User: How can a nanobody hold on to a surface that mixes helices and an exposed strand edge, with greasy side chains set among charged ones? The target is a BolA-like protein from Filarioidea.

Target: MNVTLQKKLEMALKPTHLSVEDFSDGCGLKFRLVIVSDSFDNKTTLASHRLVYDVLKEEMQAIHALEIKTYTPEKWNAIDESEKTKTVY

Starting nanobody: EVQLVESGGGLVQPGGSLRLSCTASGMIYDNNYMGWYRQAPGNQRELAATISSGGGTEYADSVKGRFTISRDKNTVYLQMNSLKPEDTAVYYCHLLPIPDEHTTIMYWGQGTQVTVSS

Modelled complex:
């Protein structure tokens, strides 16, 4: 499942950063995604979710819970730079 | 842990009605969507109806005028009237919290069968 998600997201969204984390706990398949792509430019959070859902529509039948974080490369880079200058807690 | 508990499916005749309900429990962000997706055999899971925490609704074209979605806090209802055989599907309760501008969290119910057959 993890490899399948990664391949599909890479092919469809051409992300500059992609993280796929399996956090399943016996209640079904659970994943956390961090996806950085130009495909999310000028999209609302809901629109970005629907785009990801369309890419993974076959896999969603088996997934119980899915946490998705979407960023444009511009917003992603801004967060990374500011984290280097902040107190981490 | 967020949990979705569905009820209300079954077998009905064409032209009949069913009312689905789903209650979400656990820690749920105030900004969210609840709703119903459906999946007929051999088809993709597709949106039937959704309602935001603010009351905004969206319906698939195939169900407009026949289905009505409503909610009371964390319980969503789907009133299905004038049912047709093509409405036969597994209906999945859907909860989509949006805690911030970058994050969605998707949860699915186990599904409830709706069968419309004479």
């Amino acid at each position: 499942m993890n490899v399948t998600l990664q391949k599909k997201l890479e092919m469809a969204l051409k992300p500059t950063h992609l993280s796929v984390e399996d956090f399943s706990d016996g209640c079904g398949l659970k994943f956390r995604l961090v996806i950085v792509s130009d495909s999310f430019d000028n999209k609302t959070t809901l629109a970005s979710h629907r785009l990801v859902y369309d890419v993974l529509k076959e896999e969603m039948q088996a997934i119980h819970a899915l946490e998705i974080k979407t960023y444009t490369p511009e917003k992603w880079n801004a967060i990374d730079e500011s984290e280097k200058t902040k107190t981490v807690y | 842990e967020v949990q979705l508990v569905e009820s209300g499916g079954g077998l009905v005749q064409p032209g009949g009605s069913l009312r689905l309900s789903c209650t979400a429990s656990g820690m749920i962000y105030d900004n969210n969507y609840m709703g119903w997706y459906r999946q007929a055999p051999g088809n993709q899971r597709e949106l039937a109806a959704t309602i935001s925490s603010g009351g905004g609704t969206e319906y698939a074209d195939s169900v407009k005028g026949r289905f009505t979605i409503s909610r009371d806090k964390n319980t969503v209802y789907l009133q299905m009237n004038s049912l047709k055989p093509e409405d036969t599907a597994v209906y999945y309760c859907h909860l989509l919290p949006i805690p911030d501008e970058h994050t969605t969290i998707m949860y699915w119910g186990q599904g409830t069968q709706v069968t419309v057959s004479s």

Reply: It has to satisfy backbone hydrogen bonds and cover nonpolar patches without stranding a charge. At the start, binder CDR3 pairs with the backbone of target Leu66, Ile68 and Thr70, while other binder side chains meet the helical face bearing target Leu46, His49 and Tyr53. Numbering is sequential along each chain. All structures and binding outcomes here are computed, not measured.

User: What does E101P do in CDR3?

Reply: It gives a much better predicted binder and becomes the baseline. Binder Pro101 keeps the backbone hydrogen bond that glutamate makes to target Thr45, so local contacts don't explain the gain. Proline restricts the backbone and may hold the loop in a suitable shape.

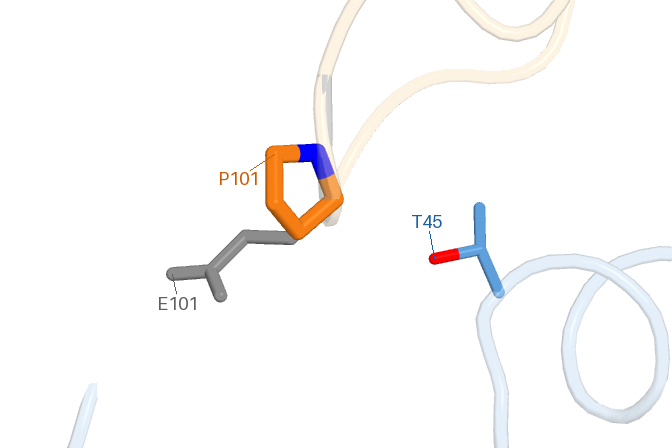
E101P beside target Thr45, with the old side chain gray, the new one orange and target residues blue. The close-ups each come from a single predicted structure, whose polar contacts are dashed; the text counts only contacts that most of the models share.

User: And D100E, next door?

Reply: This substitution is predicted to be strongly deleterious. Binder Asp100 only grazes target Thr45 and Lys69. The longer glutamate reaches a salt bridge with target Lys86 but also nears target Glu83, and binder Thr103 loses its hydrogen bond to target Lys69. Repulsion and a disturbed loop may outweigh the new pairing.

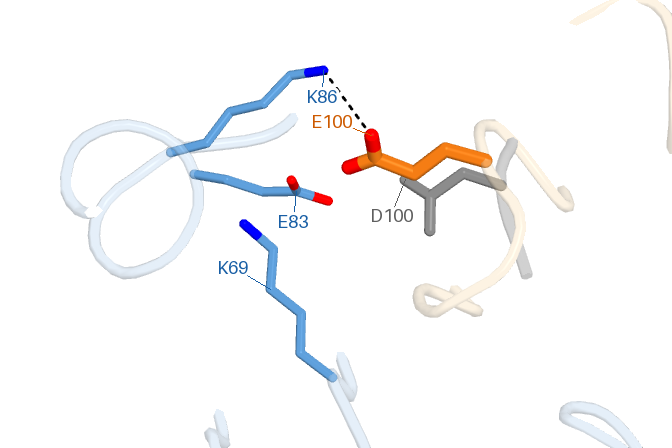
D100E with target Lys69, Glu83 and Lys86.

User: What about Y107L, further along CDR3?

Reply: The variant is a better predicted binder and is carried forward. Tyrosine touches target Ala65, whereas leucine also reaches target Tyr89, and binder Tyr29 and Pro99 now meet target Val88. The smaller side chain probably lets this nonpolar end of the target settle closer.

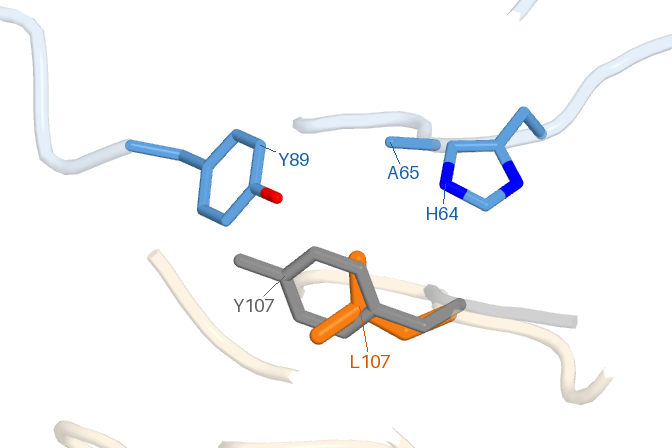
Y107L with target His64, Ala65 and Tyr89.

User: How does I105V fare?

Reply: It is predicted to be neutral, so isoleucine stays. Binder Ile105 lies against target Val88 and Tyr89, and valine retains only Tyr89. Both are nonpolar and beta-branched, and the missing carbon seems to matter little.

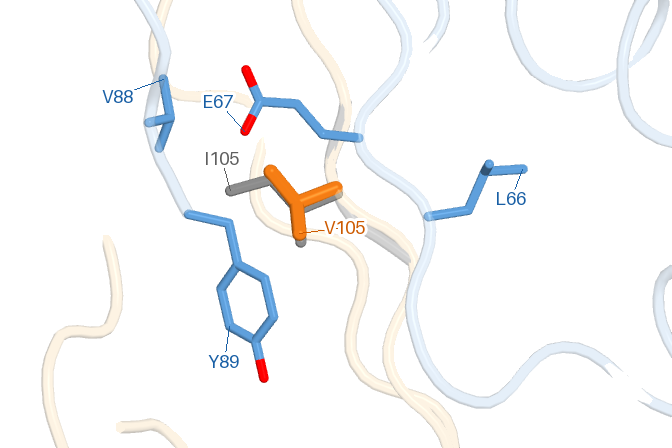
I105V with target Glu67, Val88 and Tyr89.

User: Suppose Y33I/T104Y changes CDR1 and CDR3 together?

Reply: That makes a far poorer predicted binder. Binder Ile33 hardly reaches target Leu46, which tyrosine covers. Binder Tyr104 keeps the backbone pairing with target Ile68 but trades threonine's hydrogen bond to target His49 for one to the target Thr45 backbone. Lost cover or added bulk could be responsible, and the pair doesn't separate them.

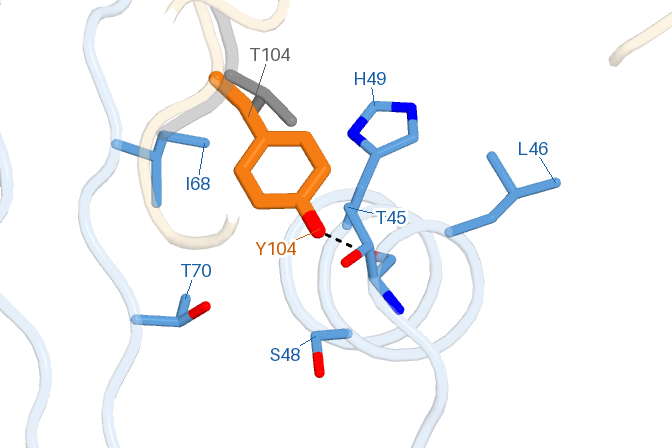
T104Y with target Thr45, His49 and Ile68.

User: What happens with L96F, early in CDR3?

Reply: The predicted effect is sharply deleterious. Binder Leu96 rests against target His49, while phenylalanine finds no lasting contact, and binder Ile98 leaves target Thr45. The rigid ring may fit poorly where leucine sits.

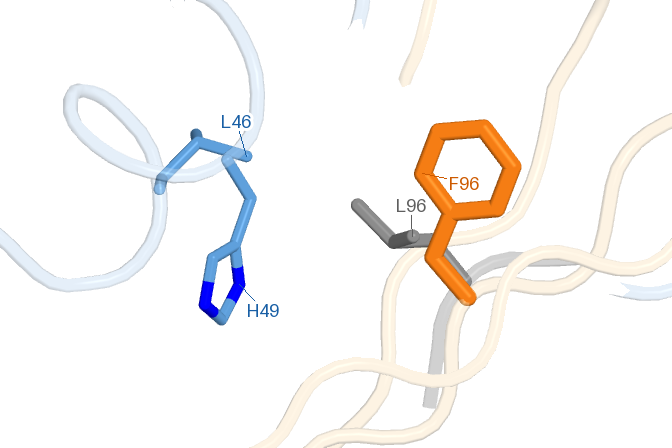
L96F with target Leu46 and His49.

User: And T50Q in CDR2?

Reply: This one is neutral in the predictions and is not kept. Binder Thr50 only brushes target Arg50, and glutamine just skims that residue and target Leu46, suggesting a peripheral position.

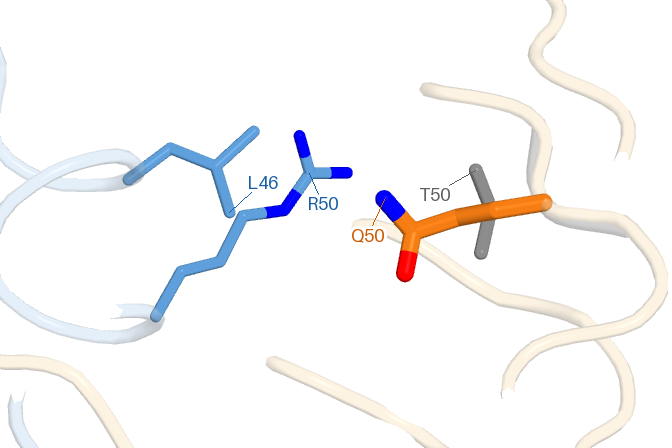
T50Q with target Leu46 and Arg50.

User: What comes of M34L/M106D?

Reply: The pair is predicted to be beneficial and joins the baseline. Binder residue 34, in CDR1, has no stable target contact in either form. Binder Asp106 gives up methionine's side-chain contacts with target Tyr53 and Leu66, keeps the backbone pairing with Leu66, and gains a hydrogen bond to target His49. Binder framework Arg45 also engages target Gln61. A short polar group may suit the histidine, but neither substitution can be credited alone.

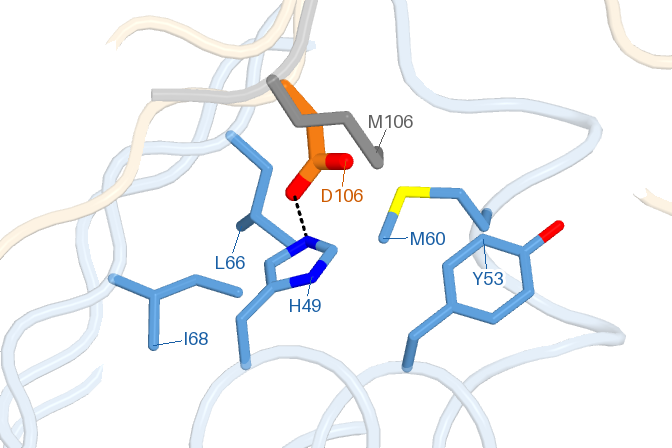
M106D with target His49, Tyr53, Met60 and Leu66.

User: How about L107R?

Reply: Arginine makes a poorer predicted binder. It keeps leucine's contact with target Ala65 but loses target Tyr89, and binder Tyr29 parts from target Val88. A long, charged side chain appears ill suited to this nonpolar patch.

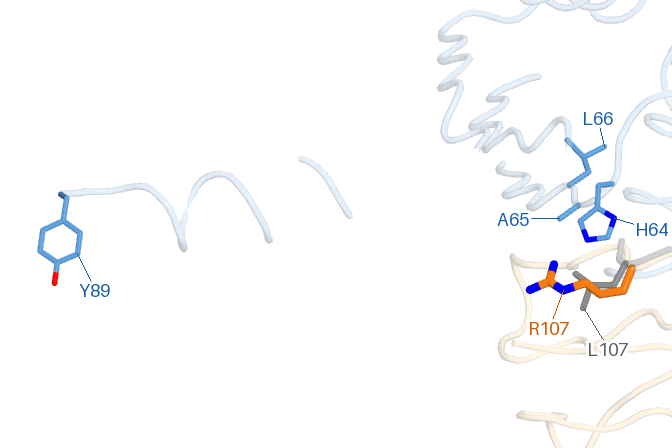
L107R with target Ala65 and Tyr89.

User: And the reversion L107Y?

Reply: It too is predicted to be deleterious. Tyrosine again touches target Ala65 without Tyr89, and binder Tyr29, Pro99 and Thr103 all lose target Val88. This supports the idea that leucine helps gather that end of the target against the nanobody.

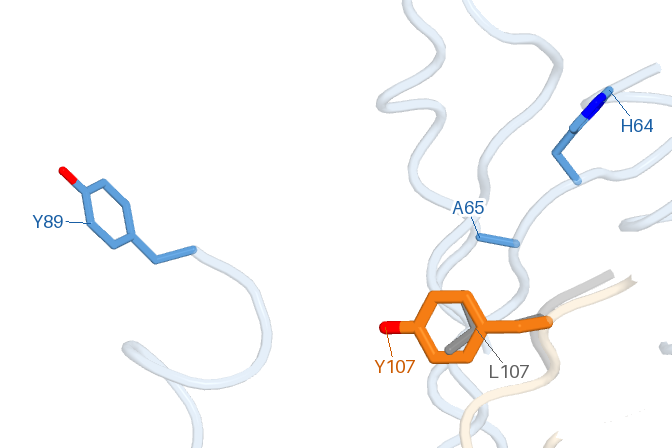
L107Y with target His64, Ala65 and Tyr89.

User: What does T104G do?

Reply: The result is a poorer predicted binder. Glycine preserves the backbone pairing with target Ile68 but has no side chain to replace threonine against target His49. It may also loosen the paired strand, and new hydrogen bonds elsewhere to target Tyr53 don't compensate.

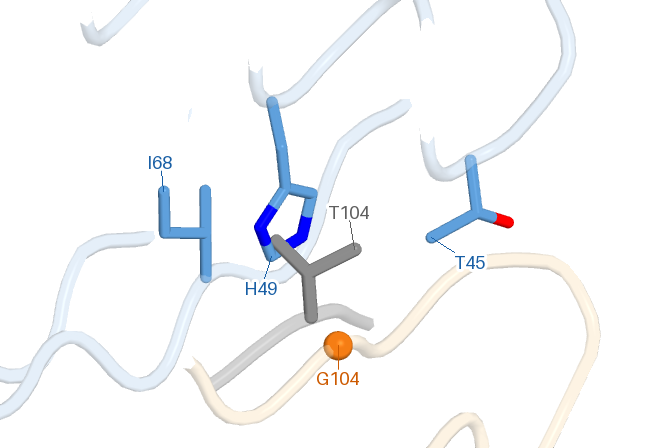
T104G with target Thr45, His49 and Ile68.

User: Where does L96Y land?

Reply: It is predicted to be deleterious. Binder Tyr96 keeps leucine's contact with target His49, adds a hydrogen bond to it and reaches target Leu46. Yet binder Ile98 shifts from target Thr45 to Leu46, and binder Arg45 loses its backbone hydrogen bond to target Tyr53. The ring may gain its contacts by displacing others.

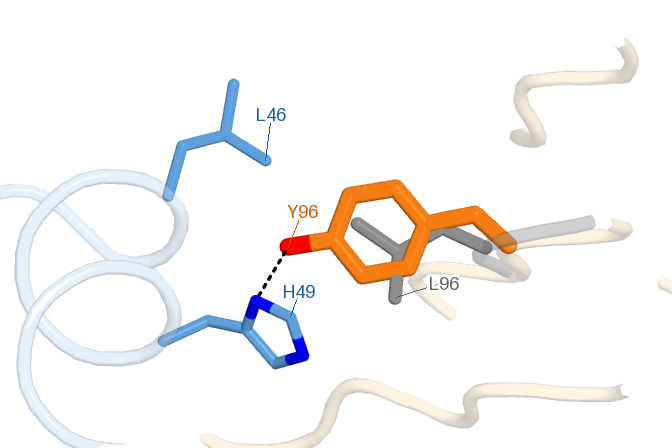
L96Y with target Leu46 and His49.

User: And T50Q/L96W?

Reply: Together they give a poorer predicted binder. Binder Gln50 stays marginal, while Trp96 spreads beyond target His49 to Leu46 and Arg50. The binder framework loses contacts with target Tyr53 and Lys57. Since T50Q is neutral on an earlier baseline, tryptophan's bulk is the likelier cause.

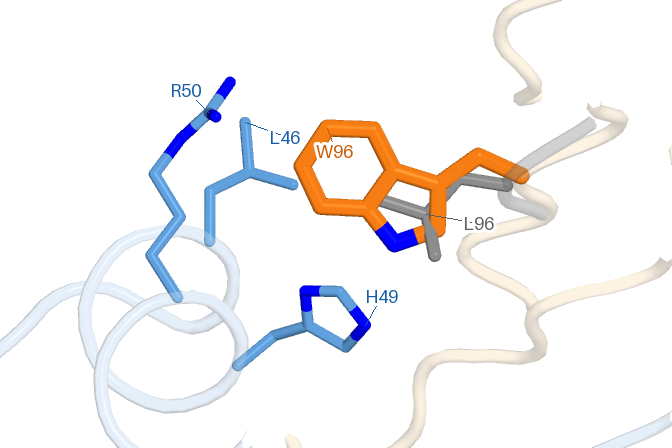
L96W with target Leu46, His49 and Arg50.

User: What is the outcome for D106F?

Reply: It is predicted to be highly deleterious. Binder Phe106 adds contacts with target Tyr53 and Ile68 but cannot make aspartate's hydrogen bond to target His49. The backbone pairing survives, so crowding between the target's helix and strand, or the lost polar bond, may be the cost.

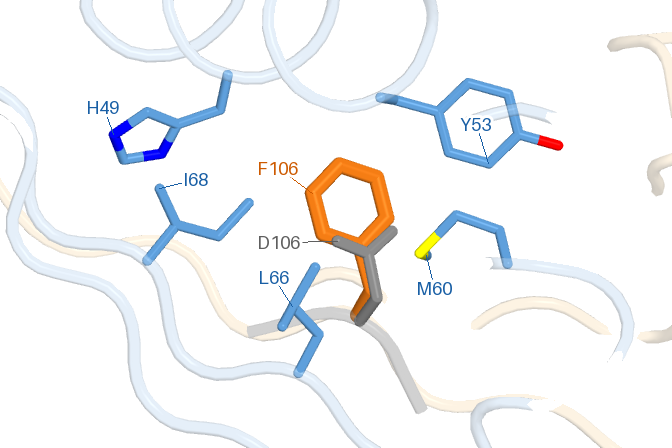
D106F with target His49, Tyr53, Met60 and Ile68.

User: What about D106V?

Reply: Valine is predicted to be neutral, and aspartate remains in the baseline. Binder Val106 leaves target His49 and Met60 and nestles against target Leu66, still paired with its backbone. The histidine hydrogen bond thus looks dispensable, which points to size as phenylalanine's problem.

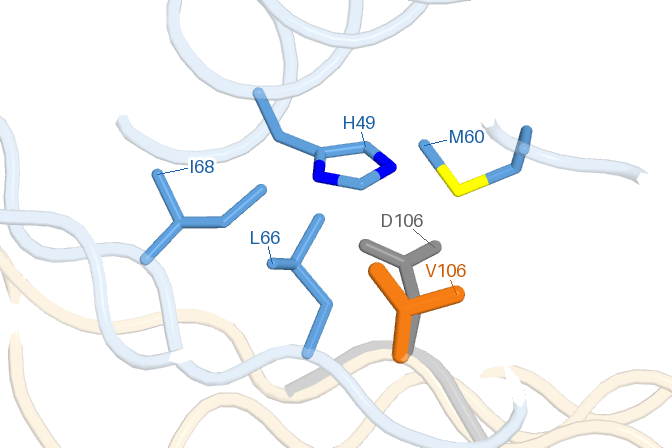
D106V with target His49, Met60 and Leu66.

User: How does L96D/H102F turn out?

Reply: It is a much poorer predicted binder. The complex cannot be placed reliably, so its contacts are unknown. In the baseline, binder Leu96 meets target His49, and binder His102 hydrogen-bonds to the target Thr70 backbone and leans on target Tyr71. Adding a charge at 96 or removing the polar ring at 102 could each be costly.

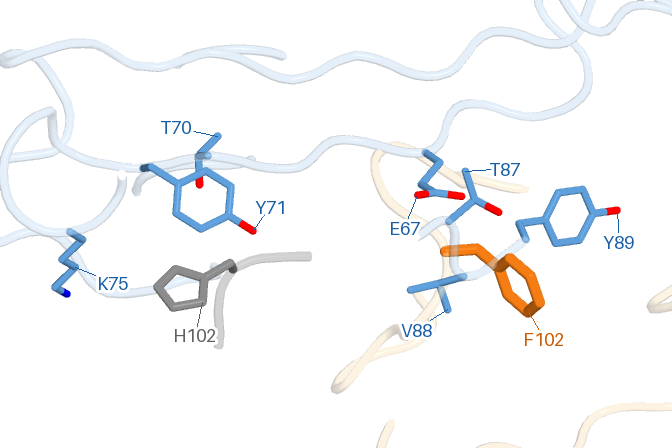
H102F laid onto the baseline pose, with target Thr70, Tyr71 and Lys75.

User: And T104S/D106M?

Reply: The predictions make this pair strongly deleterious. Binder Ser104 gains a hydrogen bond to target His49, while Met106 loses aspartate's and returns to target Tyr53. Both backbone pairings persist, but the binder framework loses Arg45 contacts with target Gln61 and the Glu46 salt bridge to target Lys57. Less branching at 104 or more length at 106 might shift the fit, though their effects aren't separated.

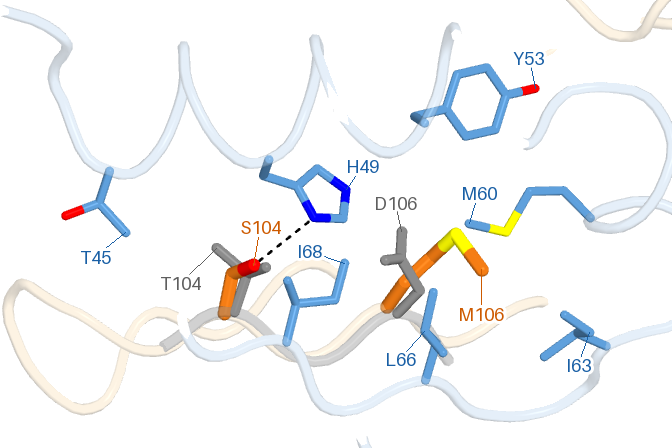
T104S/D106M with target His49, Tyr53, Leu66 and Ile68.

User: Which design comes out best overall?

Reply: The one carrying M34L/E101P/M106D/Y107L is a far better predicted binder than the start, with a confidently modelled interface.

Its sequence: EVQLVESGGGLVQPGGSLRLSCTASGMIYDNNYLGWYRQAPGNQRELAATISSGGGTEYADSVKGRFTISRDKNTVYLQMNSLKPEDTAVYYCHLLPIPDPHTTIDLWGQGTQVTVSS

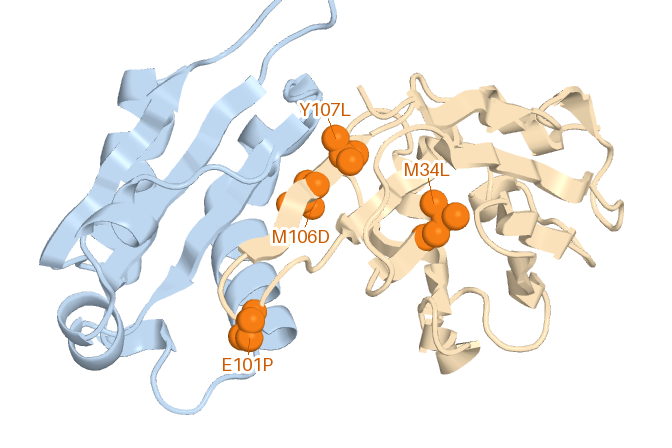
The final complex, with the target pale blue, the binder pale orange and side chains that differ from the start as orange spheres.

User: So what does this target want from a binder?

Reply: The predictions favor a CDR3 that extends the target's sheet, with binder residues 102, 104, 106 and 108 pairing with the backbone of target Thr70, Ile68, Leu66 and His64. Binder Tyr33 covers target Leu46, and the framework supports the loop through target Tyr53, Lys57 and Gln61.

On the binder, they favor proline at 101, aspartate over glutamate at 100, and leucine at 96 and threonine at 104 against target His49. Position 106 suits a compact side chain, either aspartate or valine. Isoleucine or valine at 105 and leucine at 107 suit the patch formed by target Ala65, Val88 and Tyr89.

They disfavor aromatic rings at binder 96 and 106, glycine at 104, and arginine or tyrosine at 107. Around target His49 especially, a modest side chain that fits is predicted to do better than a bulky one that touches more.